# Designing a minibinder for a haloacid dehalogenase

How do you grip a surface made largely of loops, where acidic and basic side chains sit among prolines and aromatic rings? Polar groups need new partners when they lose their water, while nonpolar ones need a close fit. That is the problem this site on (S)-2-haloacid dehalogenase 4A, from Gammaproteobacteria, poses for a 94-residue minibinder.

Target sequence: MIYLFDWGNTLMVDFPHAQGKMCDWEHVEAVPQARETLAILSQNHPIYIATSASDSNMEEVQRAFVRVDLDQYLNGYFCFANLGIAKNLPEFYLAIAKQLGVNVSGITMVGDLPHKDIYPAMKAGVNTIWFNPTGADAPAEAIPNQIRCLSELIP

Starting binder: HHHLSPAERAAEEARRFDAIMALYDQIDELEEEQRRVLRGAGFHRDTSGKSPDEMREILAELDLSGEDRAALEVILTQMDGLLAQIEALRAQGR

A model of the two together, with the target as the first chain:
């Protein structure tokens, strides 16, 4: 099982009033349980970032994860800059599966925004887990797999 | 008064989901337009996943020109309308 994680408000806190790229913020912070969860999952699972960030390239995304000491658990990064496909399209996930040489059923996407992270991945046939710490209602169809904290991913 | 079969209910739900997702596609386009206006004004702000009201709070703190502020409010008002349409469709399915 390969894991894809969203970036903002899934693994790193997206501070609403911060200016510029996250890699350049004065303060960066991991989401609670992120380090513990990635440290355990990475022992047996490849882990990639899948982001819709339009202003950050792969190197800038990587630098943000280095700053919170999470890059060591990651096998790579997928974004518009290196795929040429927006994450809100099912084709984004199909391209990832093709590049990694795996079936879509061998991939799990974890993200906090259903219309960007969950519904497009479901349409591509990728397994999905909605990171829903506030317990919000699904914005369209019901989402079968959801978690309130990242440590629920630990076997 | 309609008595829908299970197949008719499934078809209606699929159409409603497609309509909601098309509205979110329009919201995503407006987010990119908003980002372009902000960059042109010298502000580098990731607007992904922010509600129109969250954005209004952020914009109130920025030193924006009246022209840029008006352009951003037009975009936010369009997003308000799209979100209201999404909620109306969700209410039909409850």
């Amino acid at each position: 099982m390969i894991y894809l994680f969203d970036w903002g408000n899934t693994l790193m806190v997206d501070f609403p009033h911060a200016q510029g790229k996250m890699c350049d913020w004065e303060h960066v912070e991991a989401v609670p349980q992120a380090r513990e969860t990635l440290a355990i999952l990475s022992q047996n699972h490849p882990i990639y970032i899948a982001t819709s960030a339009s202003d950050s390239n792969m190197e800038e995304v990587q630098r943000a994860f280095v700053r919170v000491d999470l890059d060591q658990y990651l096998n790579g990064y997928f974004c518009f800059a290196n795929l040429g496909i927006a994450k809100n399209l099912p084709e984004f996930y199909l391209a990832i599966a093709k590049q990694l040489g795996v079936n879509v059923s061998g991939i799990t996407m974890v993200g906090d925004l259903p219309h960007k992270d969950i519904y497009p991945a479901m349409k591509a046939g990728v397994n999905t887990i909605w990171f829903n710490p506030t317990g919000a209602d699904a914005p369209a169809e019901a989402i079968p797999n959801q978690i309130r904290c990242l440590s629920e991913l630990i076997p | 008064h309609h008595h829908l079969s299970p197949a008719e209910r499934a078809a209606e739900e699929a159409r409603r989901f497609d309509a909601i997702m098309a509205l979110y596609d329009q919201i995503d386009e407006l987010e990119e337009e908003q980002r372009r206006v902000l960059r042109g004004a010298g502000f580098h702000r990731d607007t992904s996943g922010k509600s129109p009201d969250e954005m209004r709070e952020i914009l109130a703190e920025l030193d924006l020109s009246g022209e840029d502020r008006a352009a951003l409010e037009v975009i936010l008002t369009q997003m308000d309308g799209l979100l209201a349409q999404i909620e109306a469709l969700r209410a039909q399915g409850r």

All structures and binding outcomes here are computed predictions, not measurements. Each round edits the working design, the best so far, and is judged against it.

## Round 1: F17K

Is F17K harmful or helpful to the complex?

Result: Neither; it is predicted to be roughly neutral, and is not kept.

On the binder's first helix, Phe17 rests against target Tyr119, Ala140 and Glu141. Lysine gives up Tyr119 but forms a salt bridge with Glu141. Charge pairing may offset the lost ring contact, though contacts also shift elsewhere.

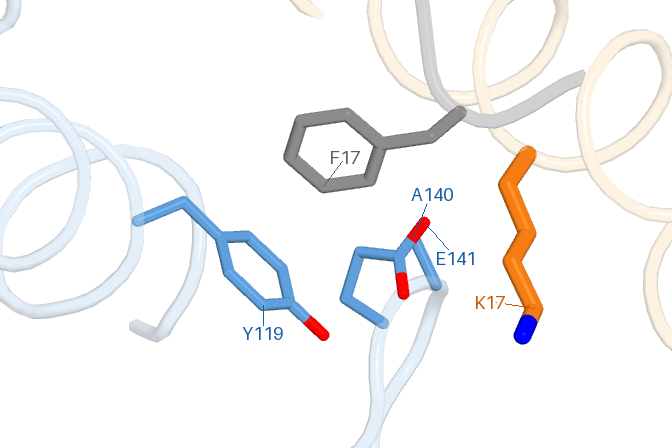
F17K beside target Tyr119, Ala140 and Glu141, with the old side chain gray, the new one orange and target residues blue. These views use one predicted model apiece and draw its polar contacts as dashes; the discussion ignores those that don't recur across predictions.

## Round 2: F17I+I86K

What is the impact of F17I+I86K on binding strength?

Result: Predicted strength drops sharply.

The binder loses the ring facing target Tyr119, while its third-helix Ile86, which grazes target Pro139, becomes charged. The variant has no reliable placement on the target, and neither edit can be singled out.

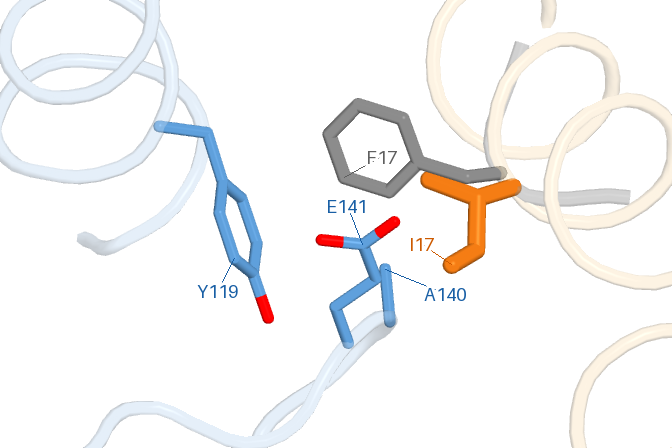
F17I overlaid on the earlier pose, near target Tyr119, Ala140 and Glu141.

## Round 3: Y24L+D28E

What happens to binding if Y24L+D28E goes in?

Result: Modelled binding decreases greatly.

On the first helix, binder Tyr24 lies against target His115 and Pro139, while binder Asp28 hydrogen-bonds to target Asn88 and His115 and pairs with Lys116. Removing a ring and lengthening an acid may spoil this fit, but no dependable structure shows how.

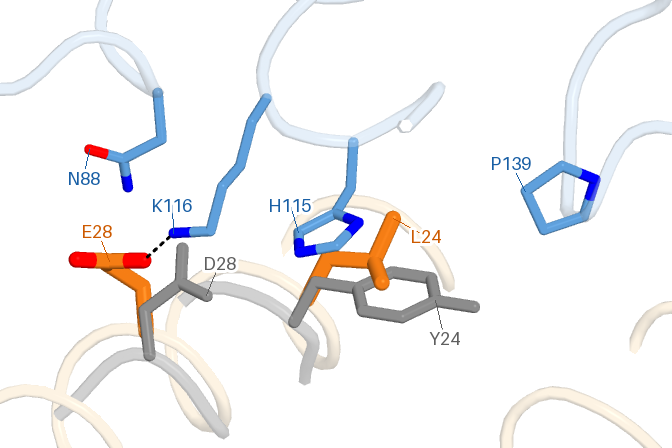
Y24L+D28E with target Asn88, His115, Lys116 and Pro139.

## Round 4: F17R+M21I

Would F17R+M21I tighten or loosen the grip?

Result: Loosen it considerably, the prediction says.

Binder Phe17 and Met21 both touch target Tyr119, with the methionine also reaching His115. Adding a charge and a stiffer, branched side chain could disrupt that packing, although the new arrangement is uncertain.

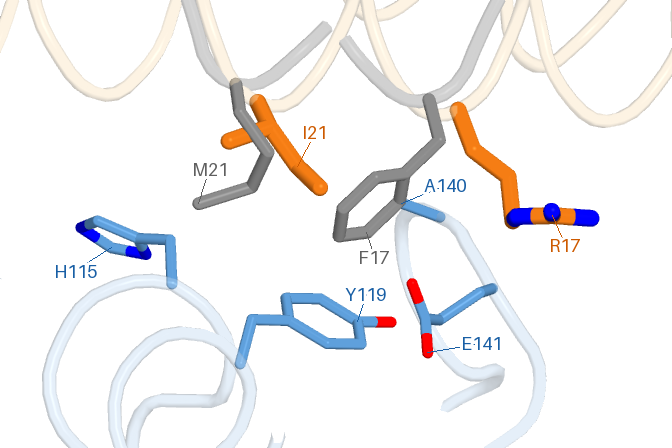
F17R+M21I with target His115, Tyr119, Ala140 and Glu141.

## Round 5: H44G

True or false: would H44G boost affinity?

Result: False; predicted affinity stays level, so the working design is unchanged.

Binder loop residue His44 makes a backbone-to-backbone hydrogen bond with target Gly20. Glycine preserves it, which suggests the side chain is dispensable.

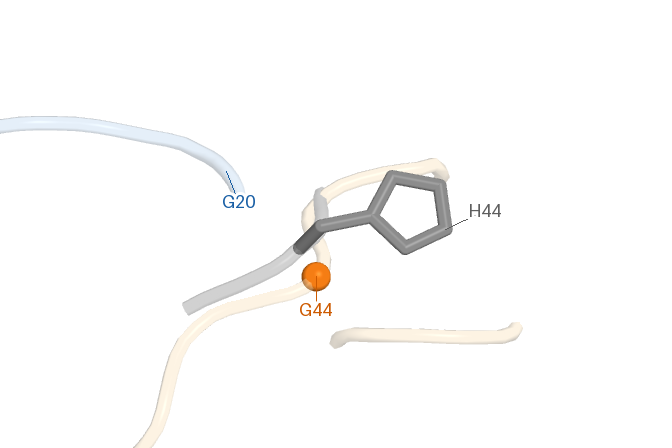
H44G beside target Gly20.

## Round 6: F43T+R90Y

Does F43T+R90Y help or harm the complex?

Result: It is predicted to be very harmful.

Binder loop residue Phe43 only brushes target Gln19, but Arg90, on the binder's third helix, hydrogen-bonds to the backbone of target Ala138 and Pro139. Tyrosine lacks arginine's multiple donors, a plausible cost, though paired edits and an uncertain placement leave the cause open.

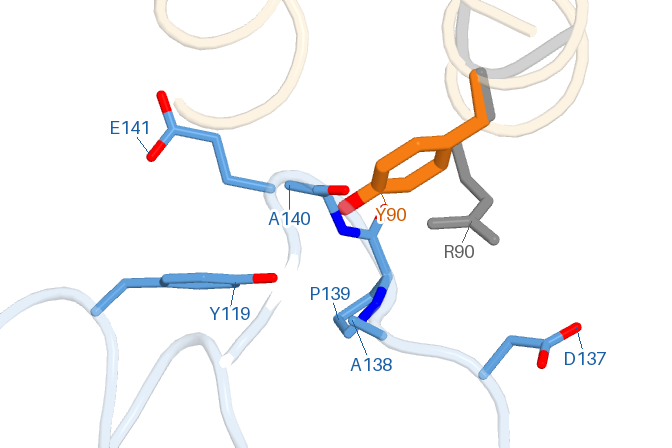
R90Y overlaid on the earlier pose, near target Ala138, Pro139 and Ala140.

## Round 7: D28W

How does D28W affect binding strength?

Result: Computed strength decreases.

Binder Asp28 sits among target Asn88, His115 and Lys116. Tryptophan may simply be too bulky for this polar spot, though the model offers no trustworthy arrangement to check.

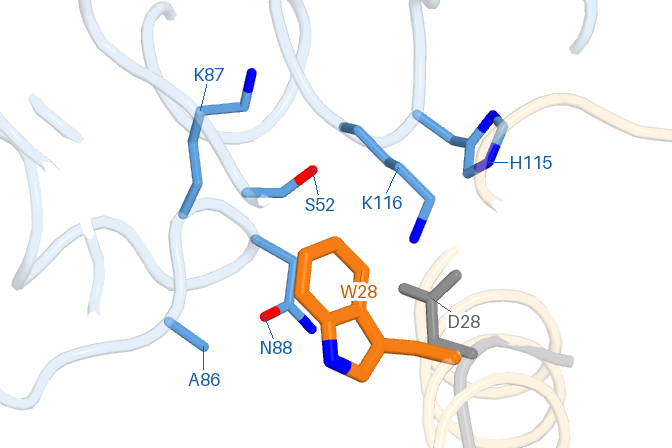
D28W with target residues including Asn88, His115 and Lys116.

## Round 8: Y24F+H44G

Introduce Y24F+H44G, and what happens to binding?

Result: Predicted binding increases, and both edits enter the working design.

Binder Phe24 still meets target His115 and Pro139, and binder Gly44 keeps the backbone bond to target Gly20. Since H44G alone is neutral, Y24F is the likelier contributor. The unchanged contacts don't explain the gain; perhaps tyrosine's hydroxyl is costly to bury.

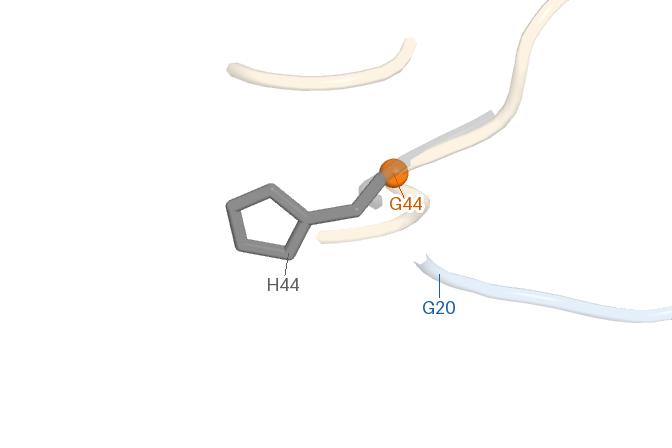
H44G next to target Gly20.

## Round 9: F24L+R45V

Does the grip tighten or loosen with F24L+R45V?

Result: The modelled grip loosens drastically.

The binder loses both its ring against target His115 and Pro139 and its loop residue Arg45, which hydrogen-bonds to the backbone of target Pro16 and Ala18. Valine's side chain cannot make such bonds. Either loss could matter, and no convincing complex emerges.

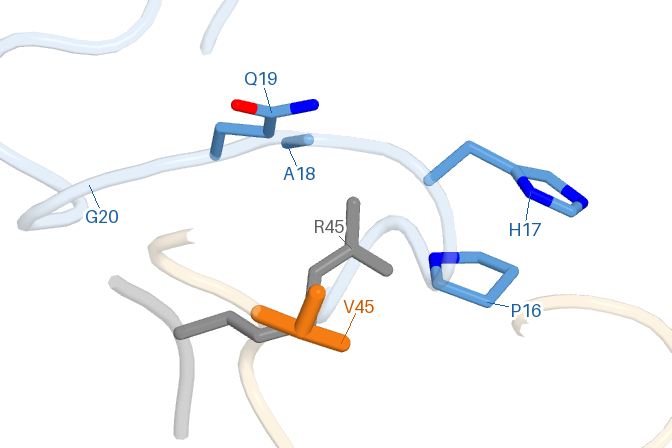
R45V overlaid on the earlier pose, near target Pro16 through Gly20.

## Round 10: S48E

True or false: does S48E raise affinity?

Result: True, predicted affinity goes up, and the edit is kept.

Binder loop residue Ser48 hardly reaches target Lys116. The longer glutamate forms salt bridges with target Lys87 and Lys116, hydrogen-bonds to Ser52 and rests against Leu113. Nearby, binder Arg45 and Asp46 gain contacts too. Together these apparently outweigh the like charge of target Asp6 close by.

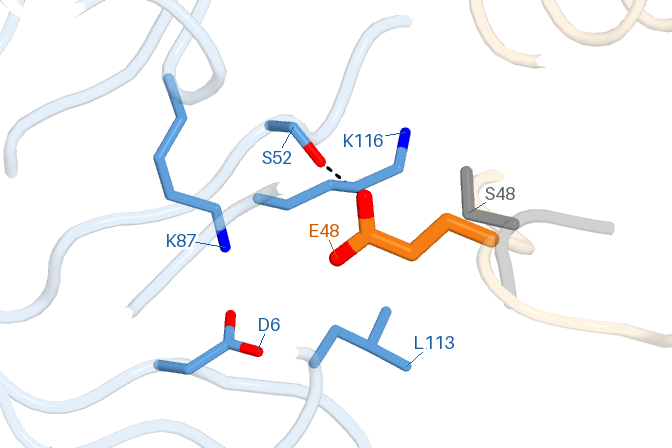
S48E among target Asp6, Ser52, Lys87, Leu113 and Lys116.

## Round 11: R39H

Is R39H helpful or harmful?

Result: Harmful, in the prediction.

Binder Arg39, on the first helix, forms a salt bridge with target Asp55. Histidine, shorter and mostly uncharged, scarcely reaches that acid. The lost pairing probably matters, although the binder's loop also shifts, with Asp46 losing contacts and Arg45 gaining some.

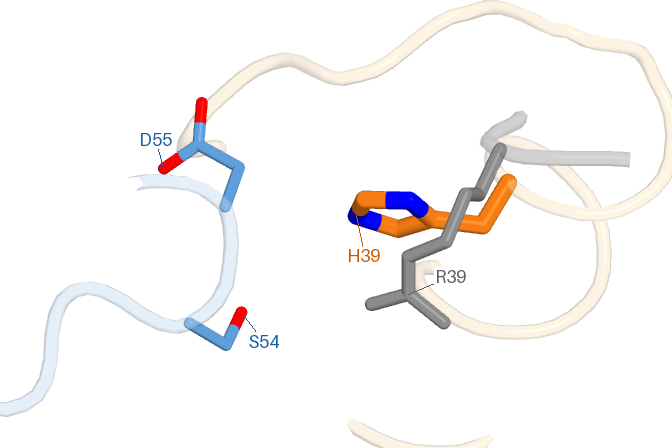
R39H near target Ser54 and Asp55.

## Round 12: R90W

What does R90W do to binding strength?

Result: Predicted strength decreases.

Tryptophan only skims the target loop, giving up binder Arg90's hydrogen bonds to the backbone of target Ala138 and Pro139. Binder Arg35 also loses its bond to target Ser54. A large ring seems a poor substitute for flexible hydrogen-bond donors here.

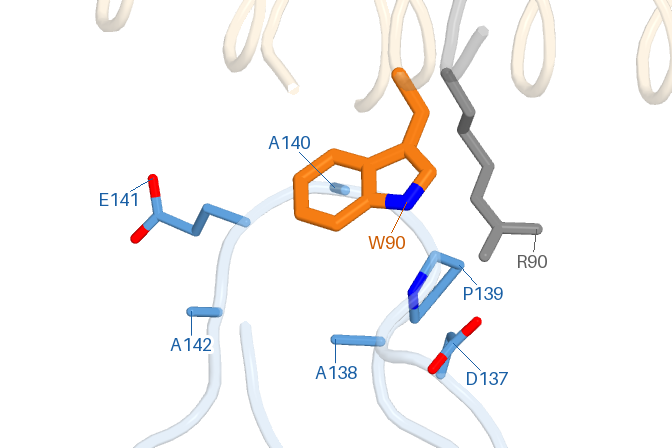
R90W beside target Asp137 through Ala142.

## Round 13: R35N+L62R

What becomes of binding with R35N+L62R?

Result: Computed binding falls steeply.

Binder Arg35, on the first helix, hydrogen-bonds to target Ser54, and binder loop residue Leu62 leans on target Gln19. Asparagine may fall short, or the new arginine may disturb the packing. Without a credible bound structure, both remain guesses.

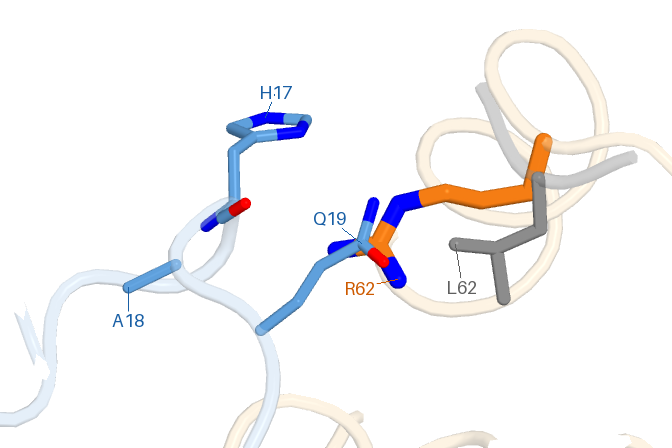
L62R overlaid on the earlier pose, near target His17, Ala18 and Gln19.

## Round 14: D28S

Would D28S tighten or loosen the grip?

Result: Likely neither, by the prediction, so Asp28 stays in the working design.

Serine gives up the aspartate's bonds to target Asn88, His115 and Lys116, while binder Asp25 picks up a hydrogen bond to target Asn88. That may compensate, especially as binder Glu31 and Glu48 already pair with target Lys116.

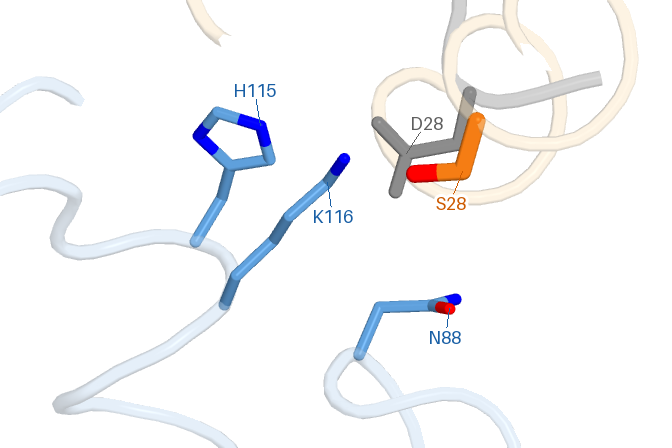
D28S with target Asn88, His115 and Lys116.

## Round 15: R35E+E54L

True or false: would R35E+E54L boost affinity?

Result: True, modelled affinity rises, and both edits carry forward.

On the binder's second helix, Glu54 has no lasting target contact, whereas Leu54 settles against target Pro16. Binder Glu35 keeps the hydrogen bond to target Ser54, despite the like charge of neighboring Asp55. Binder Arg45 gains a salt bridge to target Asp14, while binder Asp46 loses contacts. Covering the proline is an appealing explanation, but neither edit is tested alone.

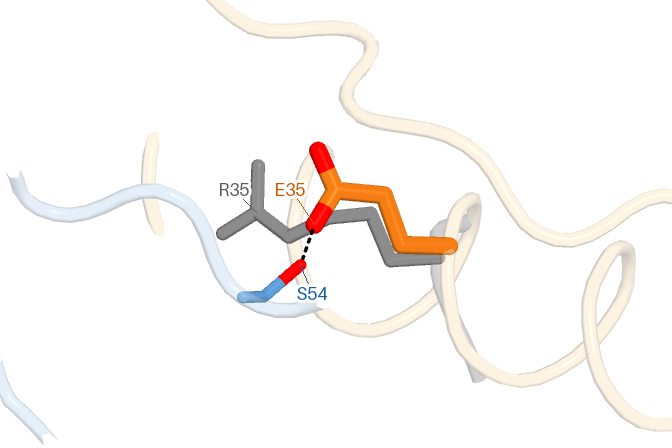
R35E beside target Ser54.

## Round 16: I20F+K50H

Does I20F+K50H harm or help the complex?

Result: It is predicted to harm it.

On the first helix, binder Phe20 touches target Ala140 as isoleucine does. In the binder's loop, His50 stays against target Pro16 but replaces lysine's salt bridge to target Asp14 with a hydrogen bond. Binder Arg90 also loses its bond to target Ala138. Weaker charge pairing or added bulk could be responsible.

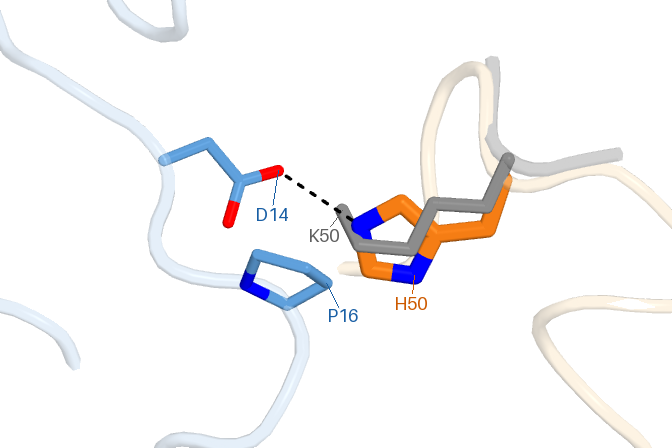
K50H with target Asp14 and Pro16.

## Round 17: F24L

What is the impact of F24L on binding strength?

Result: Predicted strength decreases.

Binder Leu24 still touches target His115 and Pro139, though binder Arg45 loses its packing against target Gly20. The local contacts don't explain the drop, but a flat ring may fit those two cyclic side chains better than leucine does.

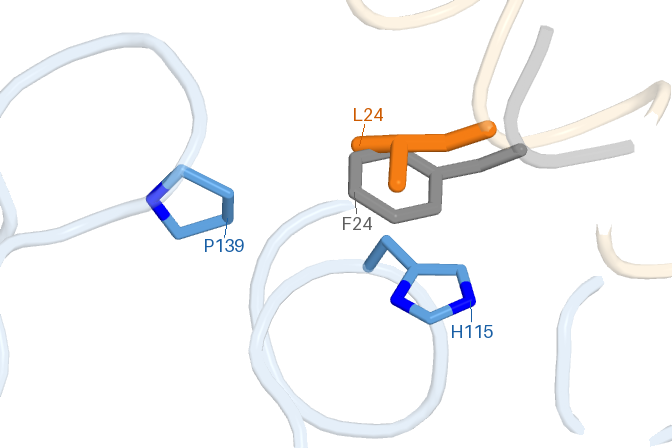
F24L against target His115 and Pro139.

## The final design: Y24F+R35E+H44G+S48E+E54L

The best design carries these five edits and is predicted to bind far better than the start.

Final sequence: HHHLSPAERAAEEARRFDAIMALFDQIDELEEEQERVLRGAGFGRDTEGKSPDLMREILAELDLSGEDRAALEVILTQMDGLLAQIEALRAQGR

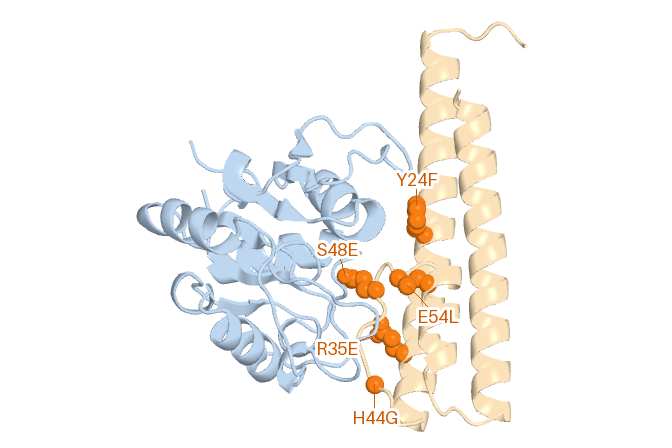
The final complex, with the target pale blue, the binder pale orange and side chains that differ from the start as orange spheres.

## What this target wants from a binder

The predictions favor nonpolar packing from the binder's first helix, where Phe17, Ile20, Met21 and Phe24 cover target His115, Tyr119 and Pro139 through Glu141. Binder position 24 does best with phenylalanine, while 17 tolerates lysine. On the second helix, binder Leu54 and Ile58 cover target Pro16.

They also favor charged side chains with enough reach: binder Glu48 toward target Lys116, binder Arg39 toward target Asp55, and binder Arg90 toward the backbone of target Ala138 and Pro139. Binder Arg45 and Lys50, both paired with target Asp14, look worth keeping, though that evidence comes from double edits. Binder position 44 appears to need only its backbone, and 28 accepts a small polar residue, aspartate or serine.

The predictions argue against tryptophan at binder positions 28 and 90, histidine at 39 and leucine at 24. They also counsel caution in changing two established contacts at once, since every such pair here fares worse except the one that keeps both the aromatic ring and the backbone bond.